The target was a protein of the vicinal oxygen chelate (VOC) family. Its binding site, engaged here by a nanobody, consisted of a largely hydrophobic patch of strands bordered by loops and a helical stretch near the C-terminus.

Target sequence: MTIAAPIFTDALQVAVIVRDLDAAVRRYTHEYGVGPWAILEFNPDTVSDMVIDDAPASYAMRLAVANIGRLQIELIEPLDDTSIYAKHLAEHGQGLHHVALAVDDYSRAEQALRAKGHRIIMGGNHNGVTYSYFSTDDDLGFPVELYSAPPRGKPDAVYPPEAELGGT

Starting nanobody sequence: QVQLVESGGGMVQPGGSLRLSCAASGFTLSNYLMSWVRRAPGKGPEWVSVIFGFWDLMSYADSVEGRFTISRDNAKNTLYLQMNSLKPEDTALYYCARHLGGGKPGLKYWGQGTQVTVSS

Here is the predicted structure of the unmutated complex.
């Protein structure tokens, strides 16, 4: 049995679906010392080319990202009942949902995953960066998220507030 | 061994520009949340700007937003602060810092700083 050529080059992010983003961000920050957080809202006004199951769709969520060392933690609160996040919340409650993995070439990696029978279960384009979730949960235990390039932009907010970010 | 070395400071007239550099060694800069912090004469440390790891999400103190731009060059493992429209109140010792995570202050590693002086 031969070893397949590698597709993934690094682990970037783990993501957790939560019911209340603000409460979760405060808990991670004040009780566990995880932060600071960049907070964004994704919706049809801020994200283009939204898809669910390879077809055009609309969805909305709030998210917060922070790092523990080199690993990004993403917290996601769905703002509708149509997204894969909303379905996870309905079926499993709060919890780990997906892992974002790095690739050398997005198009080649997408082709490799599709050749294994996977499809894009959700995706969109934010600030020129495509993000796509693949149907890898049966094979790998979680949906894999791929990005076409490193995400970029300005957060809608940072937590803790600016006045509390100074050093000691 | 983690090191951060700031450079690019100097003396400039109000309205002028400077670009600060922070050369990082002993770690991959883009994997970590990085900040610029400054200390003005007679004042404590003041956070200036932050850039998040993985996602290039950037935030600024109200006093510098629109005038300063944080960025990094991953190939050179170097963080930058472009400072435009400088004012006398921007006079300070500027440090780059690496966060380890954990809310505020999370800052563990600091450079020696580079002096910026804005005067006529």

All structures and effects described here were computed rather than measured, and real binding may differ. Residues are numbered sequentially along each chain, without an antibody numbering scheme.

In the starting complex, the binder's CDR2 lay across the target's strands and along its P151 to G153 loop. CDR1 touched target P36, G69 and R70, while G102 in CDR3 formed backbone hydrogen bonds with target G33 and G35. Each variant was compared with the working design, meaning the best design up to that point.

## Variant 1: W55V

For the W55V variant, predicted affinity fell relative to the starting design, which was retained. In CDR2, the tryptophan had packed against target L40, L63, V65 and P151 and hydrogen-bonded to Q72. Valine, probably too short to span this patch, gave no reliable model of the complex.

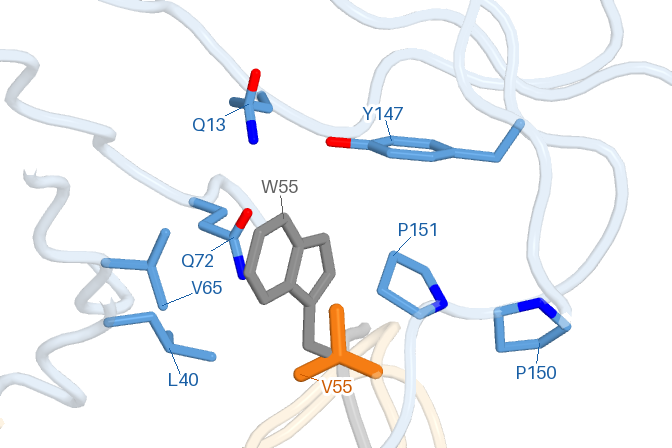
W55V near target L40, V65, Q72 and P151, with the old side chain in gray, the new one in orange and target residues in blue. The close-ups each come from a single predicted structure, whose polar contacts are dashed; the description keeps to bonds found in a majority of the models.

## Variant 2: G101S

Adding G101S to the binder was expected to make little difference to binding, and it was not kept. This CDR3 glycine had grazed target G33, G35 and N67. Serine also reached target I68 and G69, but all of its contacts remained marginal.

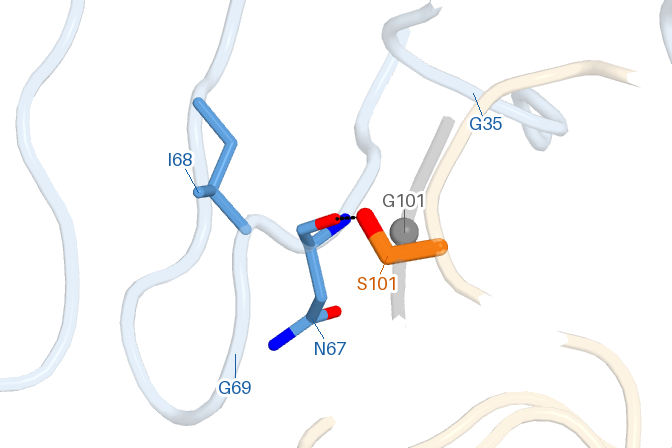
G101S beside target G35, N67, I68 and G69.

## Variant 3: L57Y

When L57Y was modeled, the complex was destabilized, so leucine stayed. This CDR2 residue had rested on target G153. With tyrosine the binder could not be placed with confidence, possibly because the larger ring fitted poorly against the target loop.

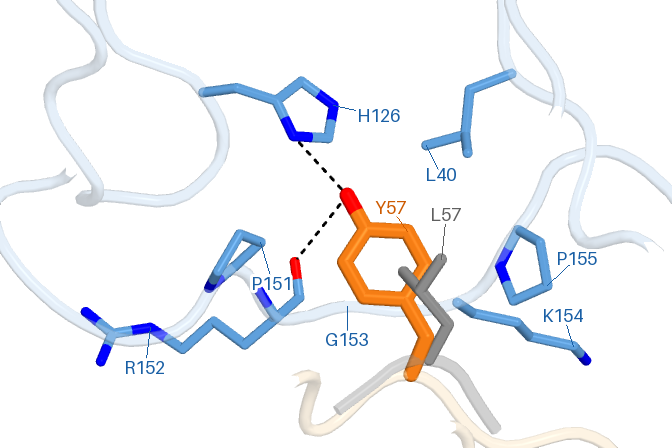
L57Y with target L40, H126 and the loop from P151 to P155.

## Variant 4: G103L

Predicted affinity stayed about level for the G103L variant, which was set aside. Where the CDR3 glycine had only brushed the surface, leucine packed against target T29, G35 and P160. Binder L33 and G53 also gained contacts with target N67, as did binder P45 with target G167. However, binder G102 lost its backbone hydrogen bonds to target G33 and G35, which may have cancelled these gains.

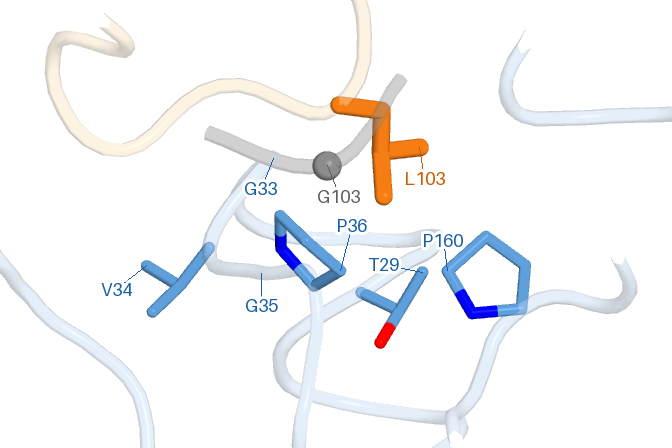
G103L with target T29, G33, G35 and P160.

## Variant 5: F52D

Introducing F52D was predicted to make binding much weaker, and the change was dropped. The CDR2 phenylalanine had covered target P36, W37 and A38. Aspartate yielded no dependable pose, plausibly because it removed the ring and brought a charge to a nonpolar surface.

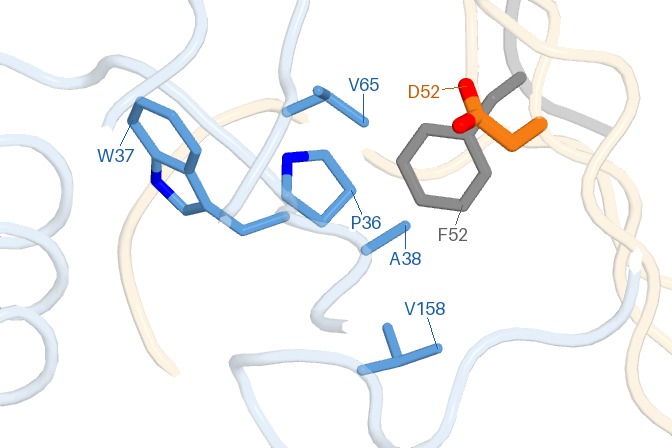
F52D facing target P36, W37 and A38.

## Variant 6: L107I

With L107I, the modeled complex was essentially unaffected, and the working design stood. The CDR3 leucine had made glancing contact with target G167, whereas isoleucine lay against G166. The two similar side chains appeared interchangeable here.

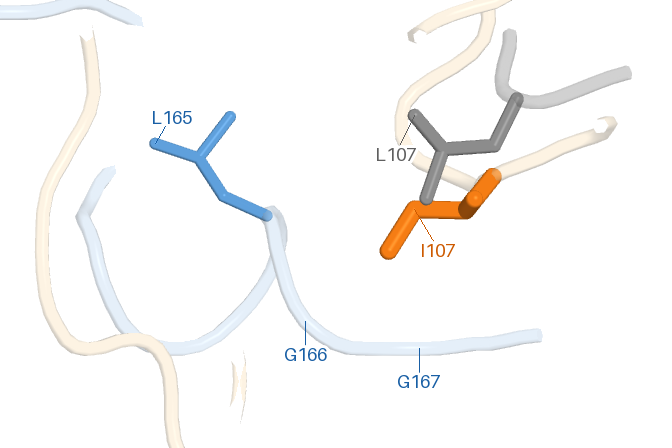
L107I next to target L165, G166 and G167.

## Variant 7: K104T

For the K104T variant, predicted affinity rose, and it became the working design. The CDR3 lysine had only skimmed target E164 and G166, and threonine made no consistent contact, so direct contacts did not explain the gain. A shorter, branched side chain may have suited the loop's conformation.

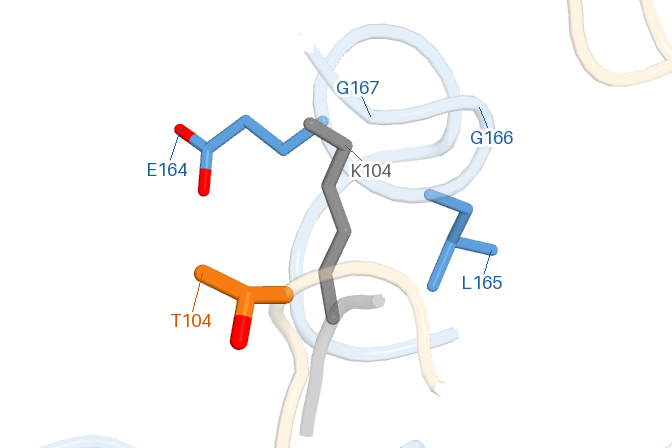
K104T alongside target residues E164 to G167.

## Variant 8: G103R

Adding G103R was expected to weaken binding, so glycine was retained. It had lightly touched target G35, P36, P160, E164 and L165, whereas arginine found no stable partner. Binder D62 no longer sat near the like-charged target E162, but any relief was evidently insufficient. Because leucine had been tolerated before K104T was added, arginine's charge or length seemed a likelier cause than the loss of glycine.

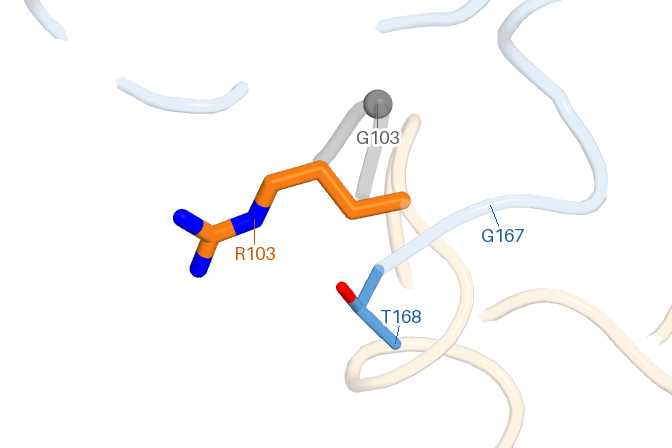
G103R near target G167 and T168, with the old binder superimposed on the new pose.

## Variant 9: P105T

When P105T was modeled, the stability of the complex hardly changed, and the variant was not carried forward. The CDR3 proline had packed against target G166, while threonine had no lasting contact. Binder L57 also lost its packing on target L40, suggesting that neither contact was decisive.

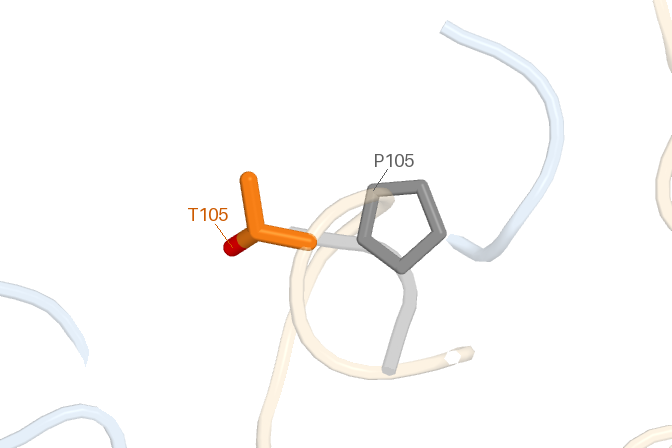
P105T with the old binder overlaid on the new pose and no target residue close enough to draw.

## Variant 10: F52L

Computed affinity fell sharply for the F52L variant, which was discarded. In the working design, the phenylalanine had contacted target W37, A38 and V158. Leucine preserved hydrophobicity but gave no trustworthy pose, which suggested that the ring's size or flat shape mattered.

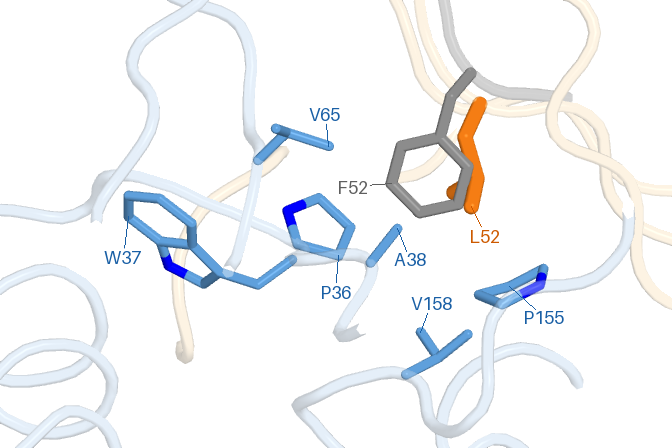
F52L with target P36, W37, A38 and V158.

## Variant 11: W55V

Adding W55V to the binder that now carried K104T was predicted to make binding far weaker, and tryptophan stayed. Its ring had contacted target L63, V65, Y147 and P151 and hydrogen-bonded to Q72. Valine again left the binding mode uncertain, consistent with a need for a large side chain in both backgrounds.

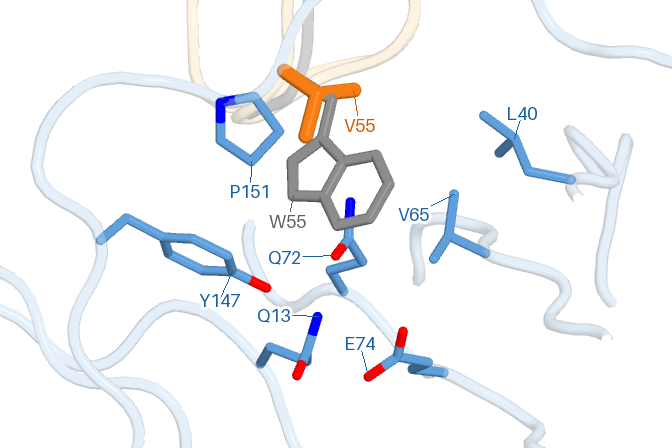
W55V among target V65, Q72, Y147 and P151.

## Variant 12: F52T

Modeling F52T strongly destabilized the complex, and the change was rejected. Phenylalanine's packing on target W37, A38 and V158 gave way to an unreliable pose. Charged, aliphatic and small polar replacements had all fared similarly, pointing to the missing aromatic ring as the shared cause.

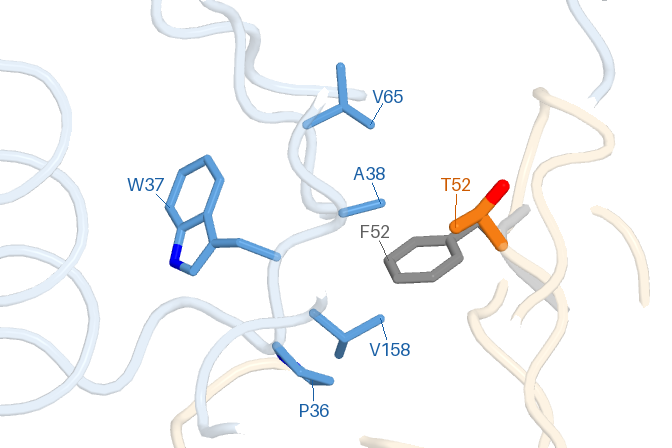
F52T opposite target W37, A38 and V158.

## Variant 13: G101Q

For the G101Q variant, predicted affinity fell, leaving the working design unchanged. Glycine had lightly touched target G33 and G35, whereas glutamine hydrogen-bonded to the backbone of target G69. Binder Y32 lost its packing on that same residue, and binder D62 was no longer close to target E162. Since serine had been tolerated, the longer glutamine may have displaced a contact more useful than the one it made.

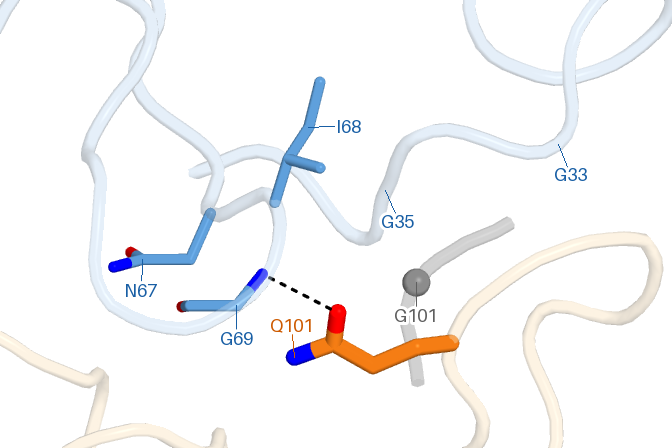
G101Q near target G33, G35 and G69.

## Variant 14: L33V

Adding L33V was expected to tighten binding, and it joined K104T in the working design. The CDR1 leucine had packed against target P36, and valine contacted both P36 and N67. Elsewhere, binder T104 gained hydrogen bonds to the backbone of target E164 and binder P45 met target G167, although binder L57 lost its contact with target L40. The smaller side chain may have let the nanobody settle more closely.

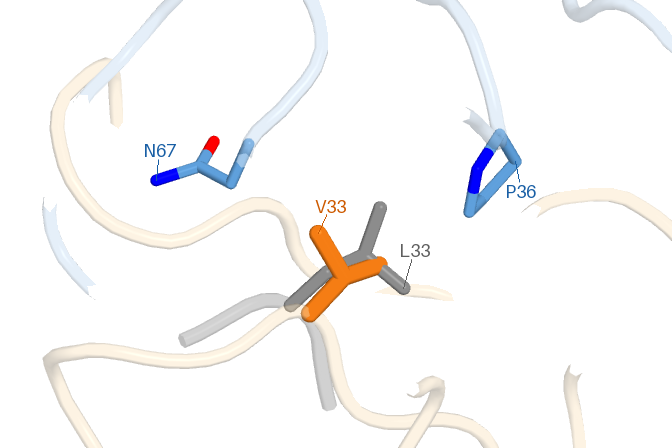
L33V beside target P36 and N67.

## Variant 15: D56I

When D56I was modeled, the complex was stabilized, and the change was kept. Both residues packed against target R152 from CDR2, but isoleucine also formed backbone hydrogen bonds with target P151 and G153, which aspartate had made at the start but lacked in the working design. Because these bonds used main-chain atoms, the β-branched isoleucine probably helped indirectly, by favoring an extended backbone.

Neighboring contacts shifted too. Binder W55 gained packing on target F42 and R152 while losing its packing and hydrogen bond with Q72, so that bond appeared dispensable. Binder L57 reached target A38, and binder F52 lost contact with target V158.

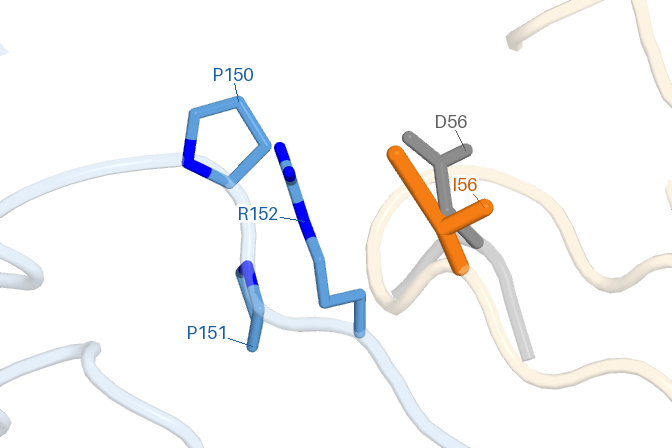
D56I along target P150, P151 and R152.

## The final design and the target's preferences

The best design combined L33V/D56I/K104T. It was predicted to bind far better than the starting nanobody, and its interface was modeled with confidence.

Final nanobody sequence: QVQLVESGGGMVQPGGSLRLSCAASGFTLSNYVMSWVRRAPGKGPEWVSVIFGFWILMSYADSVEGRFTISRDNAKNTLYLQMNSLKPEDTALYYCARHLGGGTPGLKYWGQGTQVTVSS

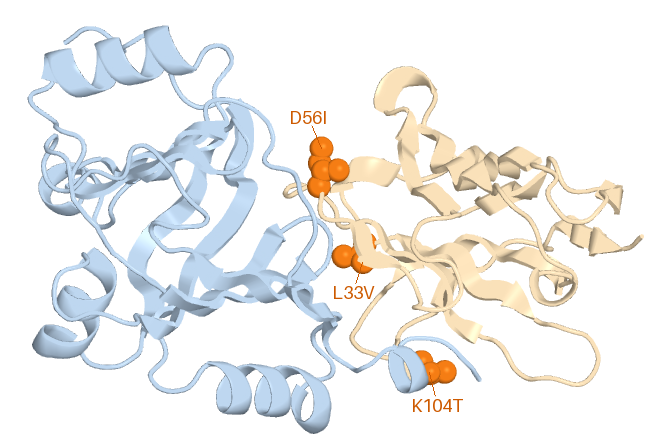
The final complex, with the target in pale blue, the binder in pale orange and the side chains of L33V/D56I/K104T as orange spheres.

The predictions favored an interface carried by large aromatic side chains in CDR2: binder F52 against target P36, W37 and A38, and binder W55 against target L40, F42, L63 and V65. Binder F54 added packing on target L12, Y147 and P151 but was never varied. Isoleucine was preferred to aspartate at binder position 56, where the main chain, together with that of M58, paired with the target's P151 to G153 loop.

Around this core, the predictions favored compact binder side chains, namely valine at 33, leucine at 57 and threonine at 104. Serine at 101, leucine at 103, threonine at 105 and isoleucine at 107 were tolerated without benefit. They argued against a bulky tyrosine at 57, a long glutamine at 101 or a charged arginine at 103, and most strongly against removing the aromatic ring at 52 or 55.